Side-chain replacements in a nanobody against a MerR family regulator

The target is a MerR family transcriptional regulator from Gammaproteobacteria, possibly one domain of it: MTRKMQTVIRGEILEEEVVLTLGELCRVCRLPADELLVMVDEGIIEPLERGPTTQWRFHGASVRRVHRAVQLHRDLGVNWAGAALALELLEEMESLRQRLQRLEGHP

The starting nanobody, numbered sequentially rather than by an antibody scheme, is: DVQLVESGGGLVQAGGSLRLSCAASGFTFSFYLMYWGRQAPGKGREWVSLISPRGNRTAYASSVKGRFTISRDNAKNTLYLQMNNLKPEDTALYYCARLSISLENGIIIPSNHWGQGTQVTVSS

Co-folded model of the target and the binder:
């Protein structure tokens, strides 16, 4: 069962169903648009619909992925491509861990 | 004890190639994300490339993408870096590292082990 996720950044609670424009995402994450554009190119975050950047919308969960990618970038010294790979693998490991705990002894 | 031993460095002319190896022992190599880093004289450490535990996913620093290829042989517990079209700015001490990442209370906590490195010098 998937639980509804909440993210807290600077005292704000962001739910997955909250939808943000690119500008709102920049403000919440305190990052310039050009860095967020690179994160889209690398697959760290993805707009809900393709099109001009002025029409882009993001799930609120994108804030958490940006935050984690920034941590990986700072703590590991990786570029955004490296952060994207590390983030994907971290999420995959967490998913597998949860499955193993439910199934016990999963090979 | 975790041990990582790099080899394959040396002096090469610009445009040339080298293949670095990193022999791993003291841990289950196939369980870990591995990477190459480098440190040029008088500069901080720079990440170069990252590879997944199975070897099927990779990432590269923009300065080396298209010229360097990371790979691993889990049967031999060895990490590789193929370096083609070398440039003088690639001159550095190259080291491999085992990367451990955990998530604790929403915080990413890295835990790294790295080797002593192998020198690569690219002459013009």
């Amino acid at each position: 069962m998937t639980r509804k996720m909440q993210t807290v950044i600077r005292g704000e609670i962001l739910e997955e169903e909250v939808v943000l424009t690119l500008g709102e995402l920049c403000r919440v994450c305190r990052l310039p648009a050009d860095e967020l554009l690179v994160m889209v190119d690398e697959g760290i975050i993805e707009p809900l619909e393709r099109g001009p950047t002025t029409q882009w919308r993001f799930h609120g969960a994108s804030v958490r992925r940006v935050h984690r990618a920034v941590q990986l970038h700072r703590d590991l010294g990786v570029n955004w491509a490296g952060a994207a790979l590390a983030l994907e693998l971290l999420e995959e490991m967490e998913s597998l861990r949860q499955r193993l705990q439910r199934l016990e002894g999963h090979p | 004890d975790v041990q990582l031993v790099e080899s394959g460095g040396g002096l090469v002319q610009a445009g040339g190639s080298l293949r670095l190896s990193c022999a791993a022992s003291g841990f289950t190599f196939s369980f870990y994300l591995m990477y190459w880093g480098r440190q040029a004289p008088g500069k901080g450490r720079e990440w170069v490339s990252l590879i997944s535990p199975r070897g099927n996913r990779t990432a590269y620093a923009s300065s080396v993408k298209g010229r360097f290829t990371i790979s691993r042989d889990n049967a031999k517990n060895t990490l590789y870096l193929q370096m083609n079209n070398l440039k003088p700015e690639d001159t550095a001490l190259y080291y491999c590292a085992r990367l451990s990442i955990s998530l604790e209370n929403g915080i990413i906590i890295p835990s790294n082990h790295w080797g002593q490195g192998t020198q690569v010098t690219v002459s013009s």

All structures and binding outcomes described here are computed predictions, not measurements.

What happens when the binder's CDR2 takes the replacement Arg57→Ser?

Result: The change is predicted to be damaging, so the starting design remains the template, the best design so far and the basis for each round. Arg57 rests against target Leu85 and forms a salt bridge with target Glu88. The variant has no reliable pose, but a short, neutral serine would probably give up both interactions.

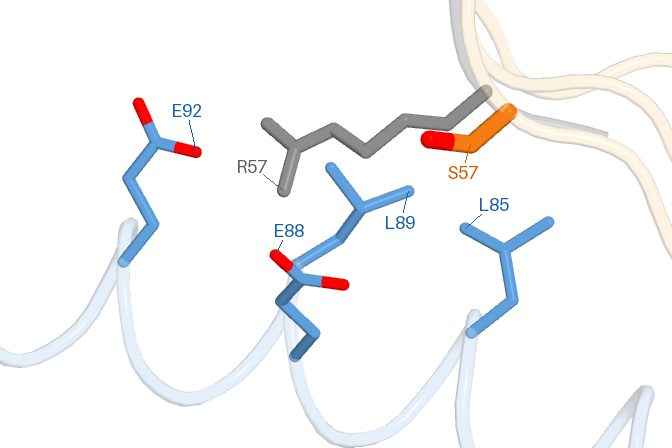
Arg57→Ser near target Leu85 and Glu88, with the old side chain in gray, the new one in orange and target residues in blue. Here and below, any dashes link polar atoms that lie close in one sampled model; the text counts only contacts that most of the models share.

How does the binder fare with Arg57→Leu?

Result: This is also predicted to be damaging, and the template stands. Leucine could in principle pack against target Leu85, but it has no charge to pair with Glu88. That explanation is an inference, since the variant cannot be placed with confidence.

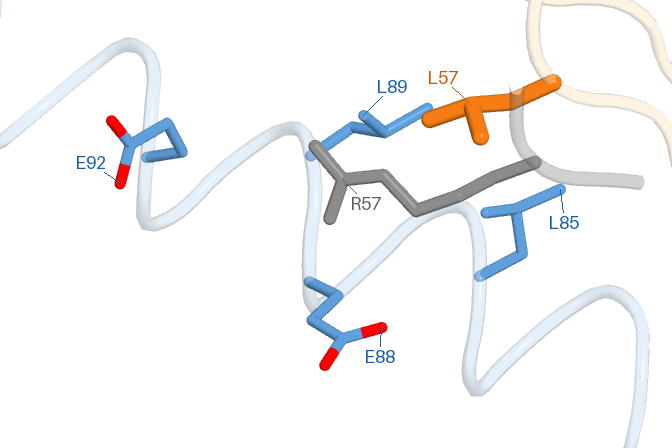
Arg57→Leu near target Leu85, Glu88 and Leu89.

In the binder's CDR3, what does Leu99→Phe do?

Result: The replacement is predicted to be damaging and is dropped. Leu99 packs against target Leu76. Phenylalanine is hydrophobic too, so its larger, rigid ring may be the difficulty, though there is no dependable pose to confirm this.

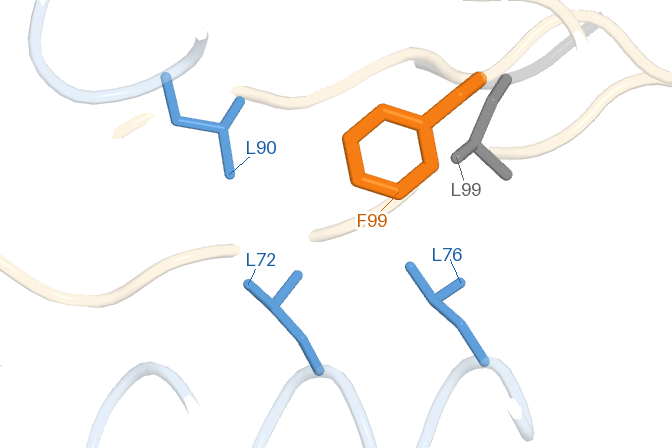
Leu99→Phe near target Leu72, Leu76 and Leu90.

What comes of Arg57→Trp in the binder?

Result: Tryptophan is predicted to be damaging, leaving the template unchanged. The modelled complex is again uncertain. Small, aliphatic and aromatic replacements have all fallen short here, which suggests that the positive charge facing target Glu88 matters more than bulk against Leu85.

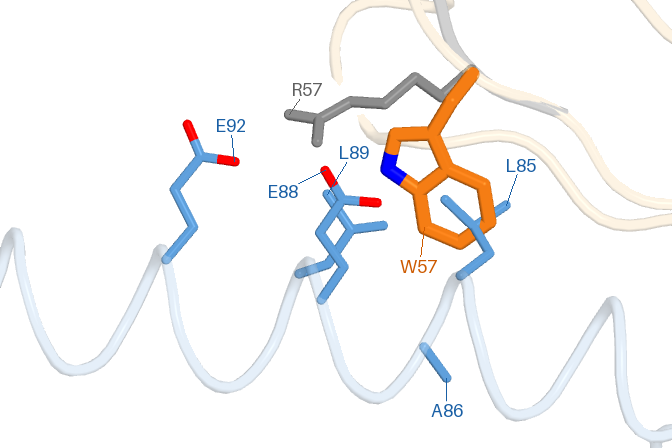
Arg57→Trp laid onto the template's pose, near target Leu85, Glu88 and Leu89.

What if Arg57→Lys and Thr58→Met enter the binder's CDR2 together?

Result: The pair is predicted to be advantageous, and this variant becomes the template. Lys57 keeps the salt bridge to target Glu88 and the contact with Leu85, and also packs against Glu88. Binder residue 58 only grazes target Leu85 before and after, while binder Ala59 loses its contact with that leucine. The outcome fits a need for positive charge at 57, but neither replacement can be credited alone.

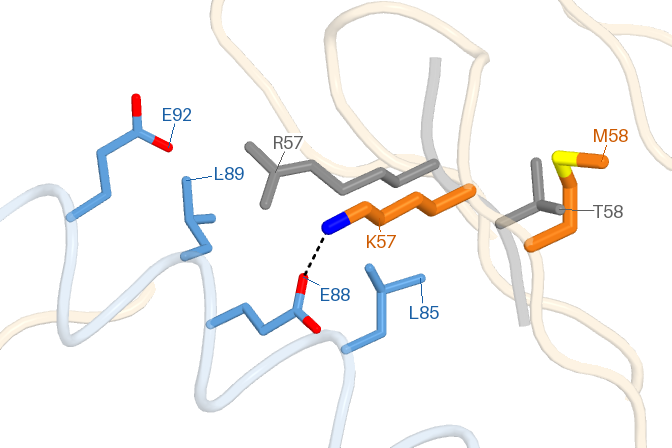
Arg57→Lys and Thr58→Met near target Leu85 and Glu88.

How do Leu103→Tyr and Pro110→Asn, both in CDR3, affect the binder?

Result: They are predicted to be tolerated, with no clear gain, and are not carried forward. Leu103 touches target Arg68, Leu90 and Glu94, whereas tyrosine lacks the Glu94 contact. Pro110 packs against target Asp75 and Leu76, which asparagine merely brushes. Binder Ile108 also loses contact with target Arg68 and Leu90. The contacts do not explain why these losses cost so little.

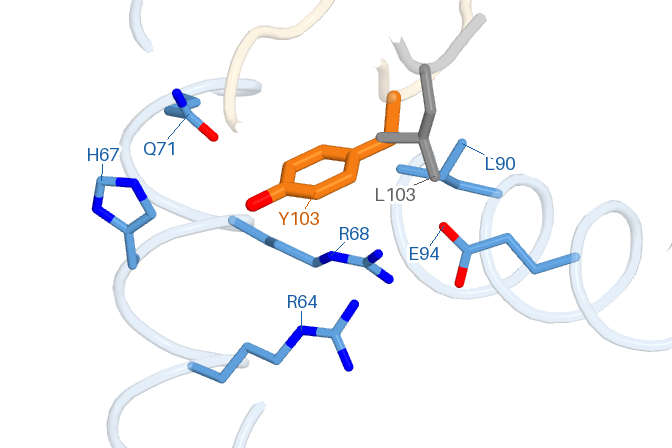
Leu103→Tyr near target Arg68, Leu90 and Glu94.

What is the effect of Ser52→Met in the binder's CDR2?

Result: Methionine is predicted to be advantageous and joins the template. Serine scarcely reaches target Leu85, while Met52 lies against Leu85, Glu88 and Leu89 on the target helix. Residues three or four apart share a helix face, and a long, flexible side chain probably helps by covering the nonpolar surface they present.

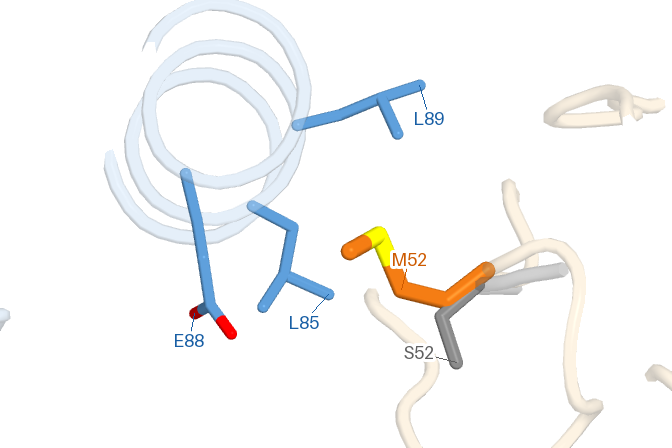
Ser52→Met near target Leu85, Glu88 and Leu89.

What follows from Gly106→Thr in the binder's CDR3?

Result: It is predicted to be damaging, so glycine stays. Gly106 has only a glancing contact with target Gln71, and threonine makes no consistent contact. So small a difference explains little. Glycine can adopt backbone angles that are difficult for threonine, and the loop may need that freedom.

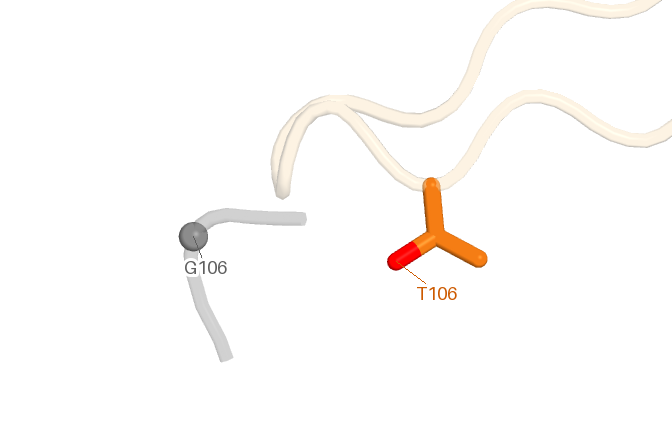
Gly106→Thr, with the old binder laid onto the new pose and no target residue close enough to draw.

How does the binder respond to Leu50→Tyr in CDR2 with Leu103→Lys in CDR3?

Result: The combination is predicted to be severely damaging and is discarded. In the template, Leu50 sits against target Gly82 and Leu85, and Leu103 against target Arg68, Leu90 and Glu94. No trustworthy pose emerges for the variant. Tyrosine may crowd the helix, and lysine may be ill suited beside Arg68 and Leu90 despite the nearby glutamate, but this round cannot separate the two.

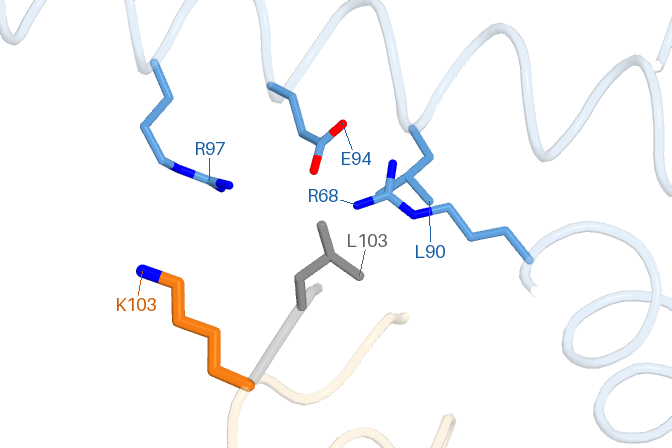
Leu103→Lys laid onto the template's pose, near target Arg68, Leu90, Glu94 and Arg97.

What about Leu99→Gln together with Leu103→Ile in the binder?

Result: These too are predicted to be severely damaging, and both leucines stay. The variant's position on the target is uncertain. Glutamine would bring a polar amide to target Leu76, while isoleucine would reshape the contact with target Arg68, Leu90 and Glu94. The first is the larger chemical change, although either could contribute.

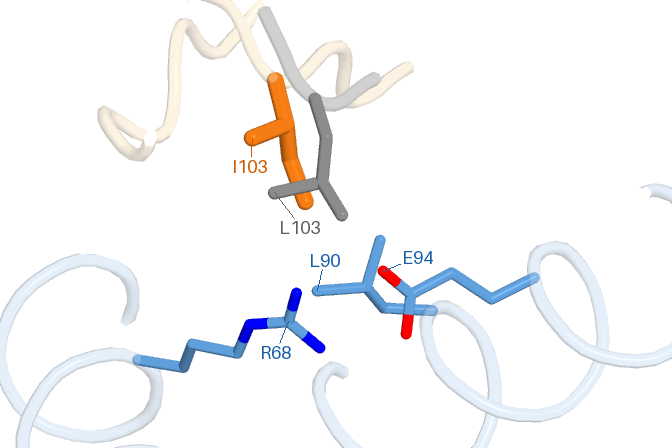
Leu103→Ile laid onto the template's pose, near target Arg68, Leu90 and Glu94.

What does Ile101→Leu do in the binder's CDR3?

Result: This replacement is predicted to be advantageous and gives a new template. Going into this round, Ile101 packs only against target Ala86, whereas leucine also reaches Leu72 and Leu90. The two side chains are isomers, so the gain probably comes from shape, with the branch sitting one carbon farther from the backbone.

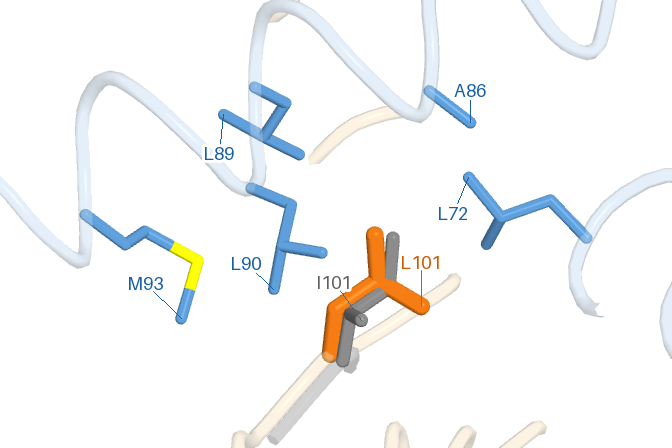
Ile101→Leu near target Leu72, Ala86 and Leu90.

How does the same exchange fare farther along that loop, as Ile108→Leu?

Result: Here it is predicted to be damaging, and Ile108 is retained. Both side chains pack against target Arg68, Gln71, Leu72 and Leu90. The variant adds backbone hydrogen bonds from binder Leu108 to target Gln71 and from binder Gly106 to target Arg68, and binder Leu33 and Trp47 gain contacts. Binder Leu101 does lose target Leu72, but overall the contacts do not account for the outcome.

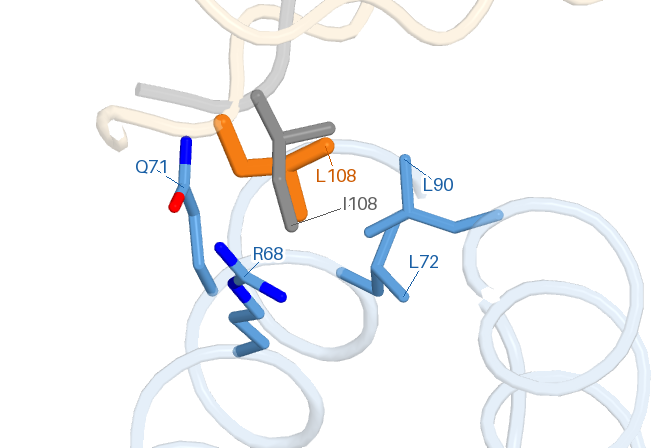
Ile108→Leu near target Arg68, Gln71, Leu72 and Leu90.

What happens with Pro110→Thr and Asn112→Phe in the binder's CDR3?

Result: Together they are predicted to be advantageous, and both enter the template. Thr110 keeps proline's contact with target Leu76, and Phe112 packs against the same leucine, where asparagine had no lasting contact. Binder Tyr35 gains a hydrogen bond to the Leu76 backbone and binder Leu33 reaches target Ala86, though binder Leu101 loses target Leu72. Fuller burial of Leu76 is a plausible reason, with the credit belonging to the pair.

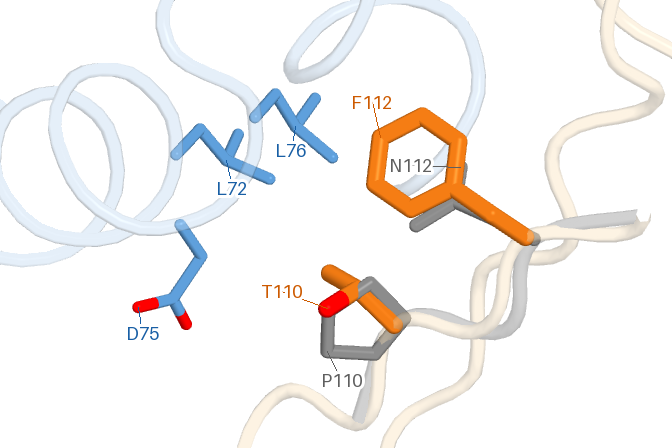
Pro110→Thr and Asn112→Phe near target Leu72, Asp75 and Leu76.

What is the outcome of Leu101→Asp in the binder?

Result: Aspartate is predicted to be severely damaging and is not kept. Leu101 rests on target Ala86, with target leucines nearby. The variant yields no convincing complex, probably because burying a carboxylate there would strip away its water without supplying a polar partner.

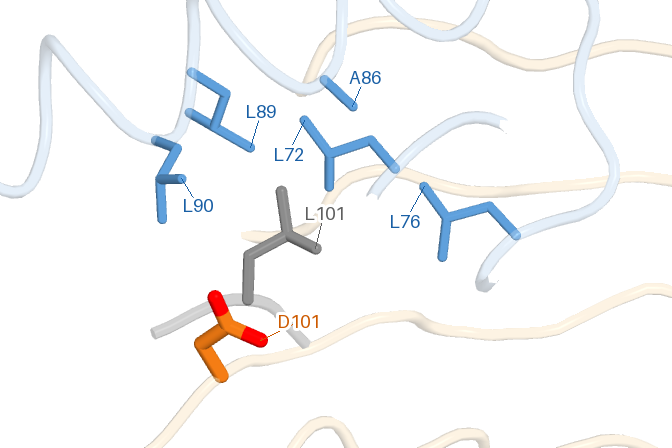
Leu101→Asp laid onto the template's pose, near target Leu72, Ala86 and Leu90.

How does the binder do with Leu103→Ile and Phe112→Leu?

Result: The pair is predicted to be tolerated, about level with the template, which stays as it is. Ile103 keeps target Leu90 and Glu94 but loses Arg68, and Leu112 still covers target Leu76. Binder Leu101 gains target Leu89, while binder Leu50, Met52 and Ile108 each lose some packing. Preserving hydrophobic character seems sufficient here. This also points toward Leu99→Gln as the main problem in its earlier pairing with Ile103, although the template has since changed.

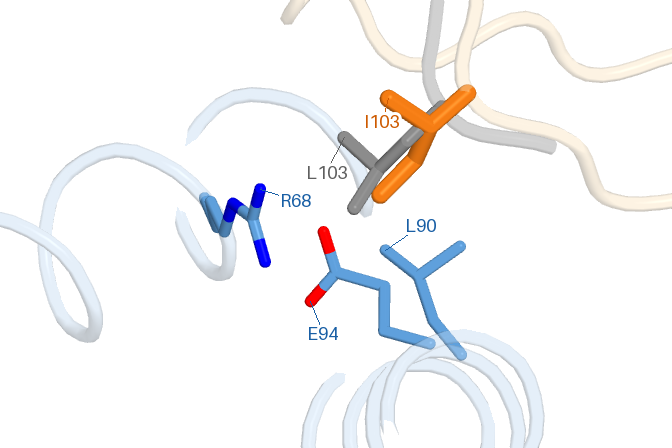
Leu103→Ile near target Arg68, Leu90 and Glu94.

What does the binder's Leu50→Tyr do on its own?

Result: It is predicted to be damaging, so Leu50 remains. Tyrosine keeps the contacts with target Gly82 and Leu85, adds Val78, and hydrogen bonds to the backbone of Gly82 and Ala86. Meanwhile binder Leu33, Trp47 and Met52 lose contact with target Ala86, Gly82 and Glu88, respectively. The larger ring may make its own contacts at its neighbours' expense.

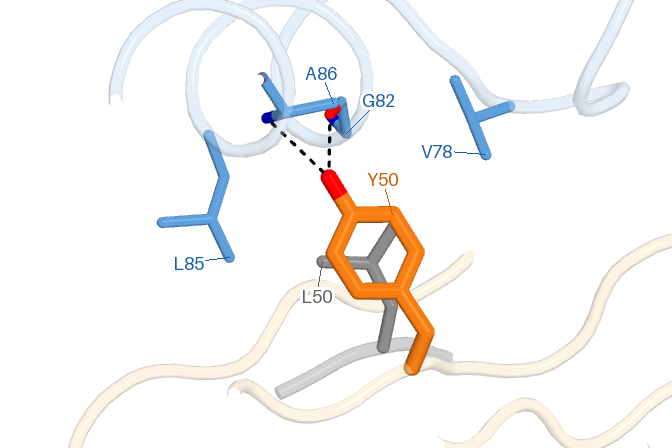
Leu50→Tyr near target Val78, Gly82, Leu85 and Ala86.

What comes of Leu101→Lys in the binder?

Result: Lysine is predicted to be severely damaging, and the template keeps its leucine against target Ala86. The variant cannot be reliably positioned. Since both charges fare badly and leucine outdoes isoleucine, the site appears to want a nonpolar side chain of a particular shape.

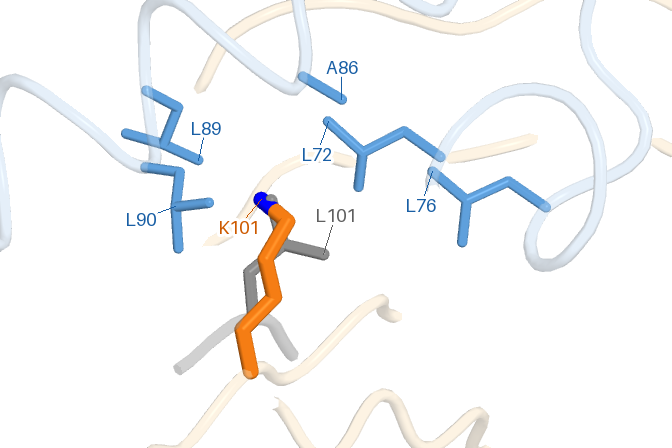
Leu101→Lys laid onto the template's pose, near target Leu72, Ala86 and Leu90.

The best design in the series carries Ser52→Met, Arg57→Lys, Thr58→Met, Ile101→Leu, Pro110→Thr and Asn112→Phe. Together these are predicted to be strongly advantageous over the start, and the interface is modelled with confidence.

Its sequence is: DVQLVESGGGLVQAGGSLRLSCAASGFTFSFYLMYWGRQAPGKGREWVSLIMPRGNKMAYASSVKGRFTISRDNAKNTLYLQMNNLKPEDTALYYCARLSLSLENGIIITSFHWGQGTQVTVSS

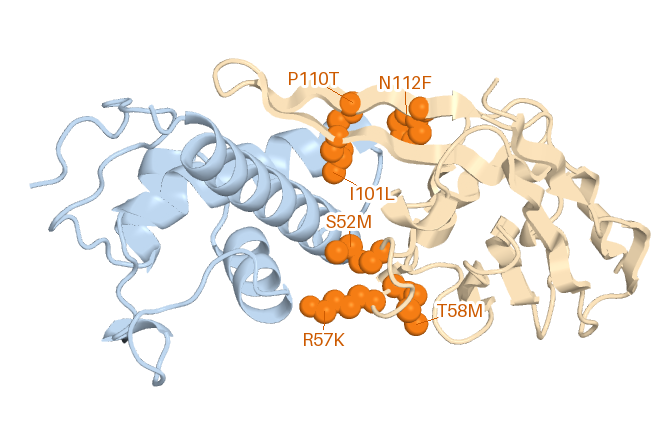
The whole final complex, with the target in pale blue, the binder in pale orange and side chains that differ from the start as orange spheres.

The predictions favor a binder that covers this target's leucine-rich helices with well-fitted hydrophobic side chains. In CDR2, that means leucine at 50 against target Gly82 and Leu85, methionine at 52 across target Leu85, Glu88 and Leu89, and a positive charge at 57 for target Glu88. Binder Leu33 and Pro53 also meet target Leu89. In the framework, Trp47 and the Tyr60 backbone engage the target loop around Asn79, though none of these four positions is varied here.

In CDR3, the predictions favor leucine at 99 and 101, a nonpolar or aromatic residue at 103, glycine at 106 and isoleucine at 108. Target Leu76 is best served by binder Leu99 together with Thr110 and a hydrophobic residue at 112, with binder Tyr35 bonding to its backbone.

They disfavor removing the charge at 57, adding either charge at 101, placing aromatic rings at 50 or 99, and probably making 99 polar. Extra contacts alone are a poor guide, since Tyr50 and Leu108 both add hydrogen bonds and are still predicted to be damaging.